# Reshaping a nanobody against a toluene dioxygenase ferredoxin

The surface covered by this nanobody was a stretch of strands and neighbouring loops on the ferredoxin subunit of a toluene 1,2-dioxygenase system, from a BD1-7 clade bacterium. It mixed greasy side chains with polar and charged ones. All structures and changes in binding described here came from computation, with nothing measured at the bench.

Target sequence: MAFYPLERLINLKDGYRQTFVVNHKELMLVQVAGEHFVFQATCPHKHWPLMAGKIIGKTIECAKHGAQFSMETGLIATDDCSVDCGGLLVRPVVYEGAQIGIDVPASD

Starting nanobody: QVQLQESGGGLVQAGGSLRLSCAVSGIIVSKNYMYWYRQAPGKQRELVAIIMLLGSKFYADSAKGRFTISRDNTKNTVYLQMDNLKPEDTAVYYCNAPHKSQQYWGQGTQVTVSS

Structure prediction before any mutation:
Amino acid sequence: MAFYPLERLINLKDGYRQTFVVNHKELMLVQVAGEHFVFQATCPHKHWPLMAGKIIGKTIECAKHGAQFSMETGLIATDDCSVDCGGLLVRPVVYEGAQIGIDVPASD
Amino acid sequence: QVQLQESGGGLVQAGGSLRLSCAVSGIIVSKNYMYWYRQAPGKQRELVAIIMLLGSKFYADSAKGRFTISRDNTKNTVYLQMDNLKPEDTAVYYCNAPHKSQQYWGQGTQVTVSS
């Protein structure tokens, strides 16, 4: 596993959200109430971009169909999802020096 | 110092075509999601198209099949090709870039489609 930097800590504040390409996948980094979350940038059900989605507490809502997902666990937070558990792929946040990022496989 | 400036609007007959441009400075279009919105008189601003970092494109139902979002990374410019225009497409069209904690908007370009 190797550290993949996404952003410098000095650039982070509440309301931060930005997308990144890591190993051909689009990920989203957000800061809410001093906490950081990294997850897939598209809704698991219909692949709509989450960048415009509403953040409510620790959940993000898909702007297209209103499904809400925990940015912490990836689990769906609404009762109206026809697809169960593990809907949003989340990535553990890693801090190294003055940077925030994720761990990626070194052999990739 | 982020600036988005739309151009290419105008008057066109129904069935015609227009290409809108959004010249961007202060952010890199290939490293940011880019959006087109429109607002007709008396209506709420509505999404038209999105282009993602890897080039995936999304369209509102009203635009699908007729409009194409694209970008030129060397010119740091985003385009909206609008074909088979209808009077219902008459609106001010806005380029939009969410970037970090901010939302950046152009001033808009008027598109008027006559019947």

Residues are numbered sequentially along each chain, not by an antibody scheme. Every substitution was made in the nanobody, on the best design so far, and was judged against that design.

## Round 1: K100R

K100R in CDR3 made the nanobody more likely to bind, by the model. Lys100 had formed a salt bridge with target Glu7, rested against Tyr16 and hydrogen-bonded through its backbone to Arg17 and Gln18. Arginine kept all of this and also reached target Asn11, probably because its longer, flat-ended side chain covers more surface with the same charge. Binder Ser101 gained a hydrogen bond to the Tyr16 backbone, while binder Ile50 slipped off target Trp48. The substitution was carried forward.

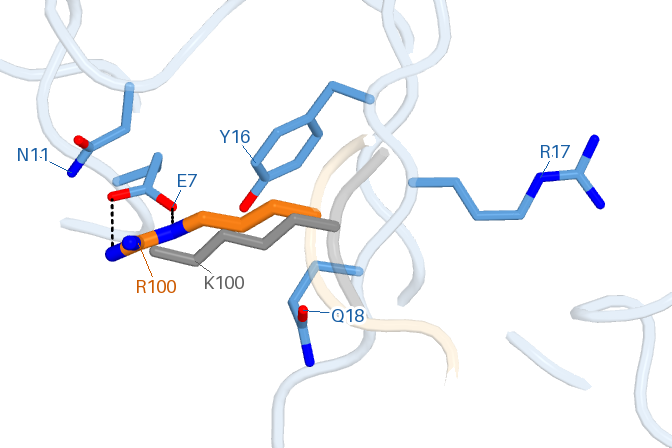
K100R, with the old side chain in gray, the new one in orange and target Glu7, Asn11, Tyr16, Arg17 and Gln18 in blue. These views use one predicted model apiece and draw its polar contacts as dashes; the description keeps to bonds found in a majority of the models.

## Round 2: S101Y

With S101Y, also in CDR3, the design performed about the same in silico. Tyrosine stayed against target Lys13 but replaced serine's hydrogen bond to the Tyr16 backbone with packing on that residue. The exchange seemed roughly even, and serine stayed.

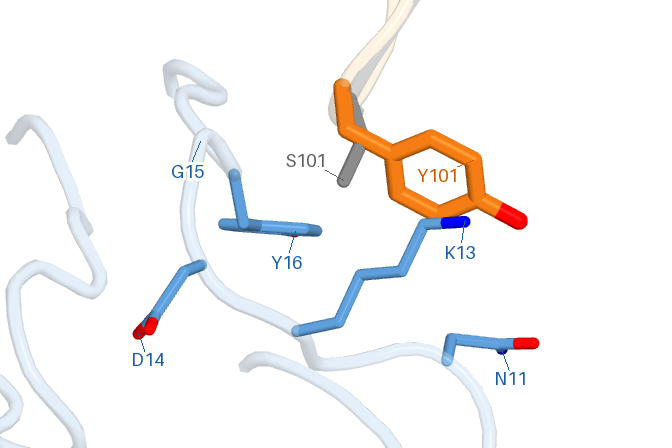
S101Y beside target Lys13, Gly15 and Tyr16.

## Round 3: R100W and S101F

The CDR3 pair R100W and S101F underperformed badly in silico. No reliable complex emerged, so there were no new contacts to inspect. Tryptophan could not have supplied arginine's salt bridge to target Glu7, and two adjacent rings may have crowded the loop, but their effects could not be separated.

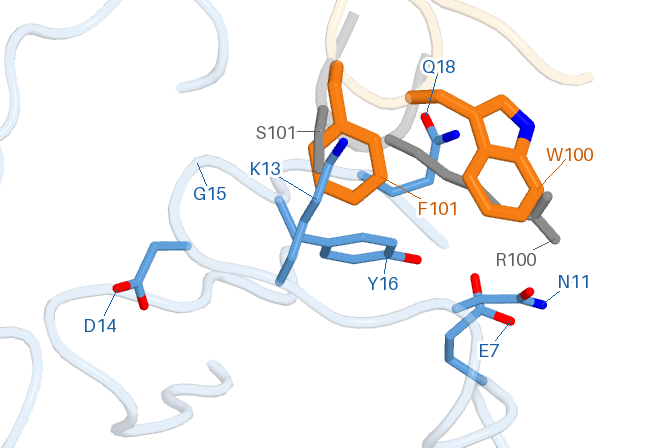
R100W and S101F near target Glu7, Asn11, Lys13 and Tyr16.

## Round 4: N32Y and Y59R

Combining N32Y in CDR1 with Y59R in CDR2 left the nanobody less likely to bind, by the model. Asn32 had hydrogen-bonded to target Gln18, whereas tyrosine only leaned on it. Gln18 also lost its hydrogen bonds to binder His99 and the Lys31 backbone. Position 59 merely grazed target Trp48 with either side chain, so the visible damage centred on Gln18.

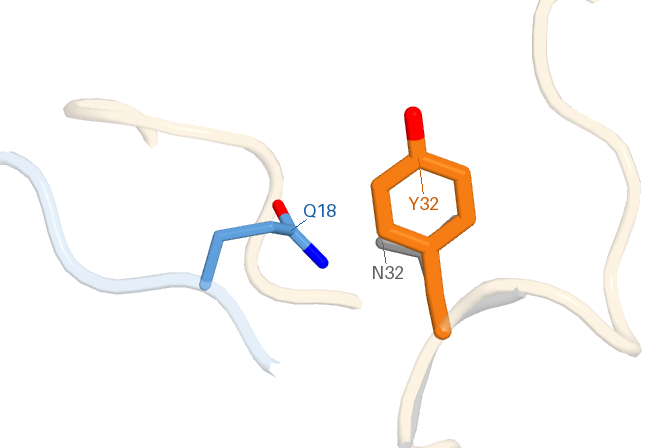
N32Y next to target Gln18.

## Round 5: Y33F and R100F

Y33F in CDR1 plus R100F in CDR3 underperformed by a wide margin in silico, and the model could not place the nanobody with confidence. Tyr33 had lain against target Thr19, Pro49 and Met51 and hydrogen-bonded to Glu26. The pair removed both its hydroxyl and the charge facing target Glu7, leaving the cost of each unresolved.

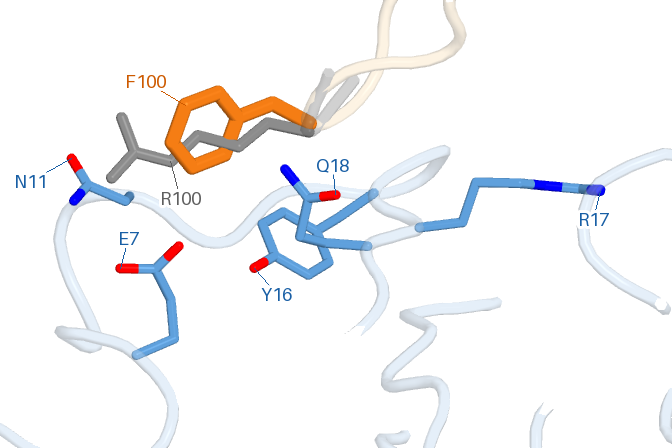
R100F with target Glu7, Asn11, Tyr16, Arg17 and Gln18.

## Round 6: R100M

On its own, R100M made binding less likely, by the model. Methionine preserved the packing on target Asn11 and Tyr16 and the backbone hydrogen bonds to Arg17 and Gln18, but the Glu7 salt bridge disappeared. So did the bond from binder Lys31's backbone to Gln18. Since a long neutral chain covered the same residues, the positive charge probably mattered in its own right.

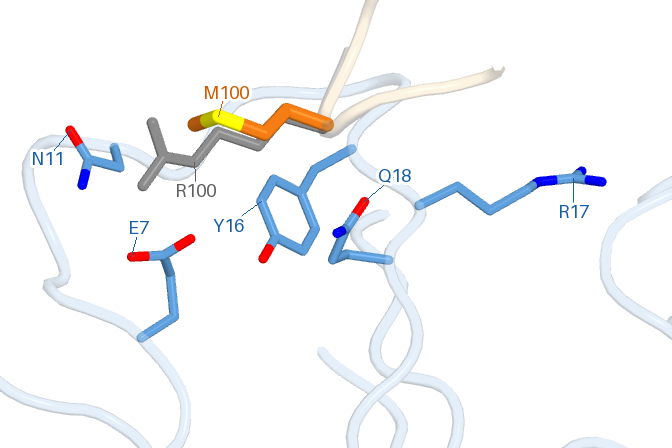
R100M among target Glu7, Asn11, Tyr16, Arg17 and Gln18.

## Round 7: N32Y

Tried alone, N32Y underperformed in silico. As in round 4, packing replaced the hydrogen bond to target Gln18, and binder Lys31 and His99 lost their bonds to it too. This substitution was therefore enough to cause a drop without Y59R. A small amide, able to donate and accept hydrogen bonds, apparently suited the glutamine better than a bulky ring.

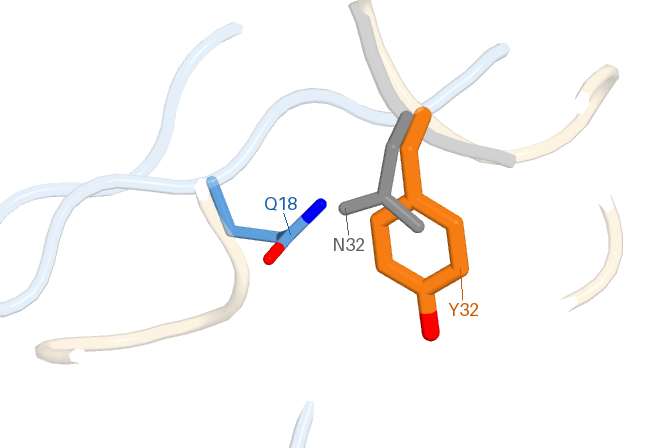
N32Y and target Gln18.

## Round 8: I50R and L53F

After I50R and L53F in CDR2, the design was far less likely to bind, by the model. Ile50 had touched target Pro49, while Leu53 had nestled against Thr19, Phe20, Val21 and Glu26. The nanobody now docked differently, with Arg50 touching target Ile10 and hydrogen-bonding to its backbone, and Phe53 on target Gly97 and Ala98. Added charge, added bulk or both may have spoiled the original fit.

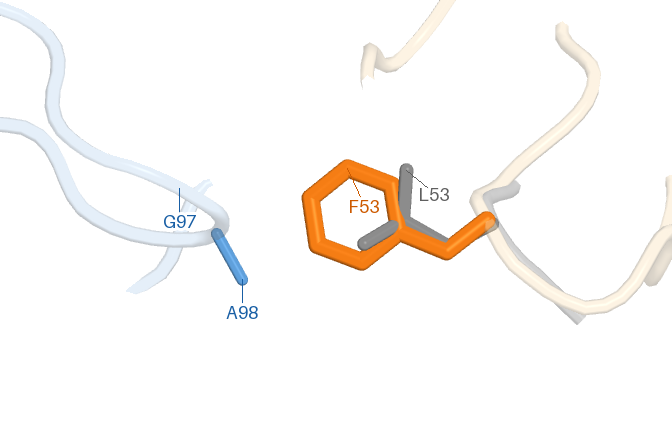
L53F near target Gly97 and Ala98, with the old binder laid onto the new pose.

## Round 9: Y33L and L53F

Y33L in CDR1 together with L53F in CDR2 underperformed severely in silico, giving no trustworthy binding arrangement. Both original residues had contacted target Thr19 and Glu26, so one patch was disturbed from two sides. Phe53 had now appeared in two large drops, which suggested a poor fit for the ring, although it was never tested alone.

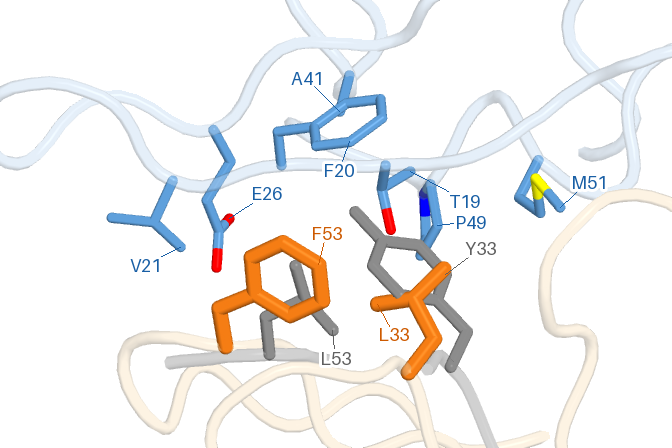
L53F and Y33L around target Thr19, Val21, Glu26, Pro49 and Met51.

## Round 10: L53M and F58W

The CDR2 substitutions L53M and F58W lowered the modelled likelihood of binding. Met53 held on to target Thr19, Phe20 and Val21 and kept its backbone bond to Glu26, but no longer packed against Glu26. Trp58 retained phenylalanine's contacts with target Trp48 and Pro49 and lost His47. Binder Met52 also left Glu26, and binder Lys31 and Ser101 lost hydrogen bonds. Even these similar side chains seemed to loosen the fit.

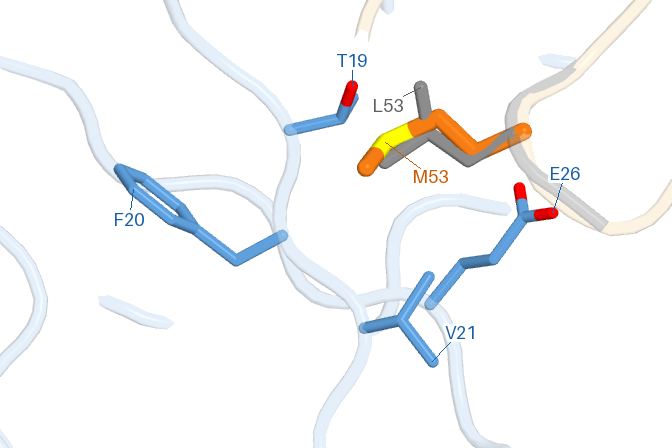
L53M against target Thr19, Phe20, Val21 and Glu26.

## Round 11: P98I

P98I in CDR3 outperformed the best design so far in silico. Proline had touched only target Met51, and isoleucine added Arg17. Its branched hydrocarbon plausibly suited both the methionine and the nonpolar stem of the arginine. The substitution joined K100R in the design carried forward.

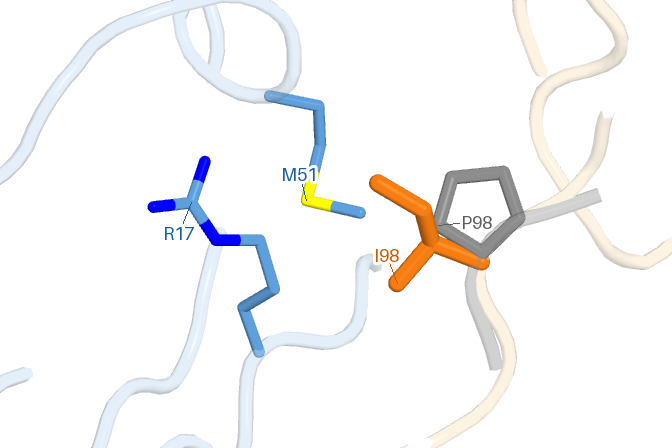
P98I with target Arg17 and Met51.

## Round 12: M52K

By the model, M52K in CDR2 made binding much less likely, and no dependable complex was found. Met52 had sat against target Glu26, Thr42 and Pro49. A lysine near a glutamate can look attractive, but this spot probably needed nonpolar packing, and burying a charge is costly unless its partner is well aligned.

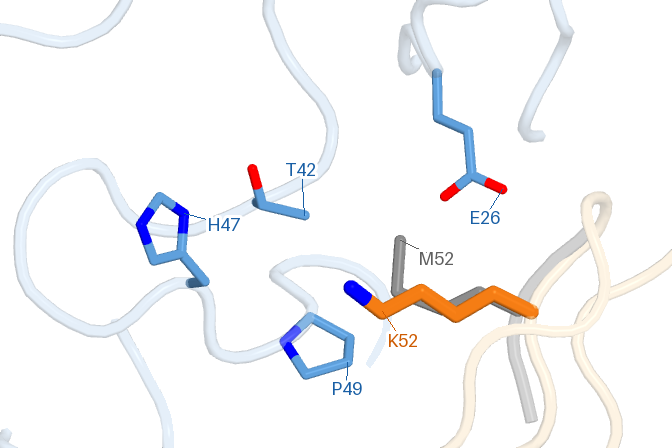
M52K near target Glu26, Thr42, His47 and Pro49.

## Round 13: L54W

A large drop in silico followed L54W in CDR2. Leu54 had fitted against target Val21, His24 and Glu26, with its backbone hydrogen-bonded to Glu26. The variant could not be docked convincingly, so crowding by the much larger indole remained only a plausible explanation.

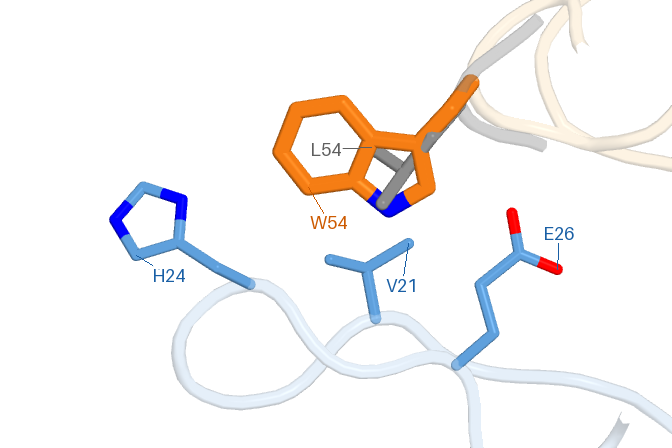
L54W beside target Val21, His24 and Glu26.

## Round 14: I50Y

The nanobody carrying I50Y in CDR2 was far less likely to bind, by the model, and its position on the target was uncertain. Ile50 had been lying against target Trp48 and Pro49. Tyrosine here, like arginine in round 8, was larger and more polar, hinting that the site preferred a compact hydrocarbon.

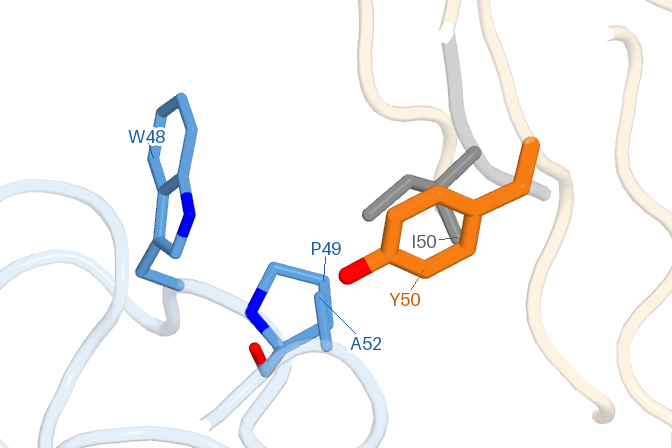
I50Y by target Trp48, Pro49 and Ala52.

## Round 15: L53I and L54V

L53I and L54V, neighbours in CDR2, underperformed heavily in silico. Both kept their backbone hydrogen bonds to target Glu26. However, Ile53 lost its packing on target Phe20 and Glu26, and Val54 no longer reached Val21 or His24. Isoleucine and valine branch closer to the backbone than leucine, so shape and reach apparently mattered as well as greasiness.

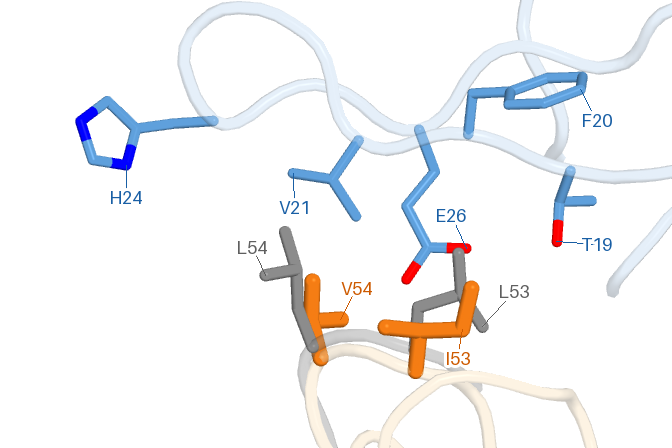
L53I and L54V with target Thr19, Phe20, Val21, His24 and Glu26.

## Round 16: H99Y and S101A

With H99Y and S101A in CDR3, the design was more likely to bind, by the model. His99 by now only brushed target Gln18, and tyrosine settled against it. Ala101 kept serine's contact with target Lys13 and added Gly15, while binder Arg100 gained a hydrogen bond to Asn11. The loop seemed to sit more snugly, though neither substitution could be credited alone. Both were kept.

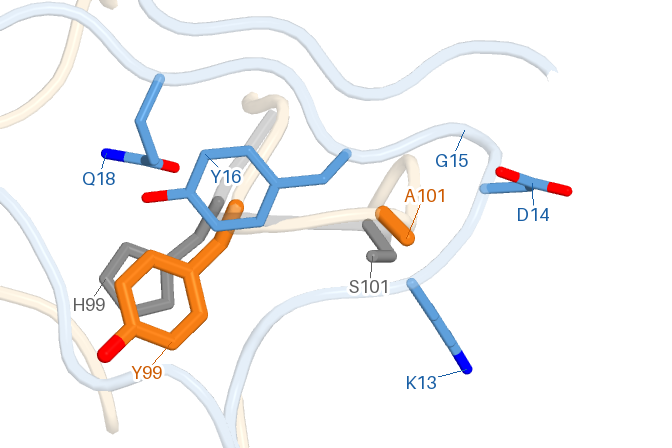
S101A and H99Y near target Lys13, Gly15, Tyr16 and Gln18.

## Round 17: K31N and R100A

Pairing K31N in CDR1 with R100A in CDR3 greatly reduced the modelled likelihood of binding. Position 31 had little contact before or after. Ala100 kept the backbone bonds and still touched target Tyr16, but lost the Glu7 salt bridge and all contact with Asn11. Binder Leu47 gained packing on target Trp48. Given round 6, losing arginine was the likelier cause.

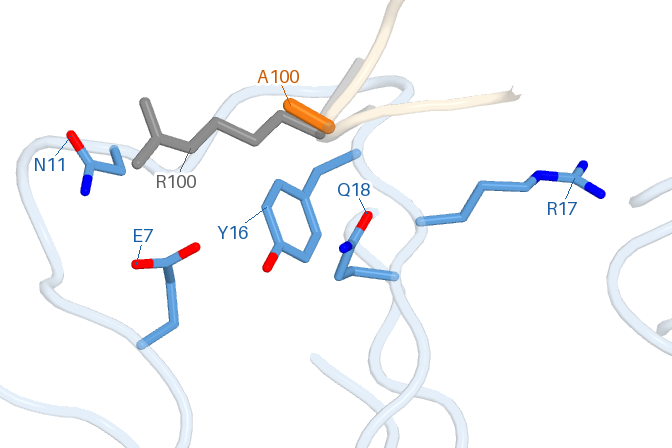
R100A with target Glu7, Asn11, Tyr16, Arg17 and Gln18.

## Round 18: K31T and Y33V

K31T and Y33V, both in CDR1, outperformed the best design so far in silico and were kept. Threonine, like lysine, only skimmed target Gln18 and Thr19. Val33 retained target Met51 but gave up tyrosine's contacts with Thr19 and Pro49 and its packing and hydrogen bond with Glu26. Framework residue Leu47 gained target Trp48, while binder Met52, Leu53 and Arg100 lost, respectively, packing on Thr42, packing on Glu26 and the Asn11 hydrogen bond. These contacts did not explain the improvement.

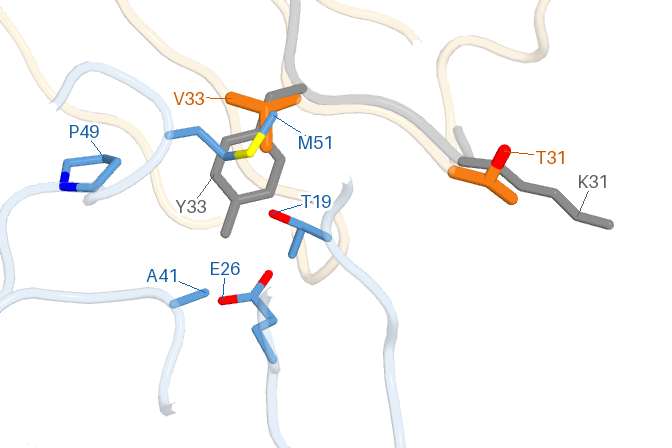
Y33V and K31T near target Thr19, Glu26, Pro49 and Met51.

## The final design and what the target wanted

The best design overall carried K31T, Y33V, P98I, H99Y, K100R and S101A. It far outperformed the starting nanobody in silico, with a confidently predicted interface that also included a salt bridge from framework Asp61 to target Lys64.

Final nanobody: QVQLQESGGGLVQAGGSLRLSCAVSGIIVSTNVMYWYRQAPGKQRELVAIIMLLGSKFYADSAKGRFTISRDNTKNTVYLQMDNLKPEDTAVYYCNAIYRAQQYWGQGTQVTVSS

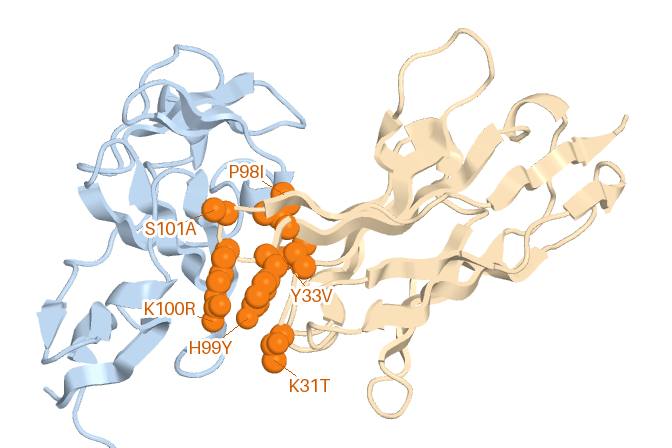
The whole final complex, with the target in pale blue, the binder in pale orange and side chains that differ from the start as orange spheres.

In CDR3, the predictions favored a long, positive side chain at position 100, preferably arginine, facing target Glu7 while its backbone bonded to Arg17 and Gln18. They also favored isoleucine at 98, against target Arg17 and Met51, and the combination of Tyr99 with Ala101. In CDR1, they preferred the small polar Asn32 beside target Gln18, while position 33 could do without tyrosine, at least as valine alongside Thr31.

In CDR2, the predictions favored keeping the hydrophobic set intact: binder Ile50, Met52 and Phe58 around target Pro49, and the leucines at 53 and 54 on target Val21, with their backbones bonded to Glu26. They argued against removing the charge at 100, adding one at 52, placing large rings at 32, 50 or 54, or swapping the two leucines for side chains that branch nearer the backbone.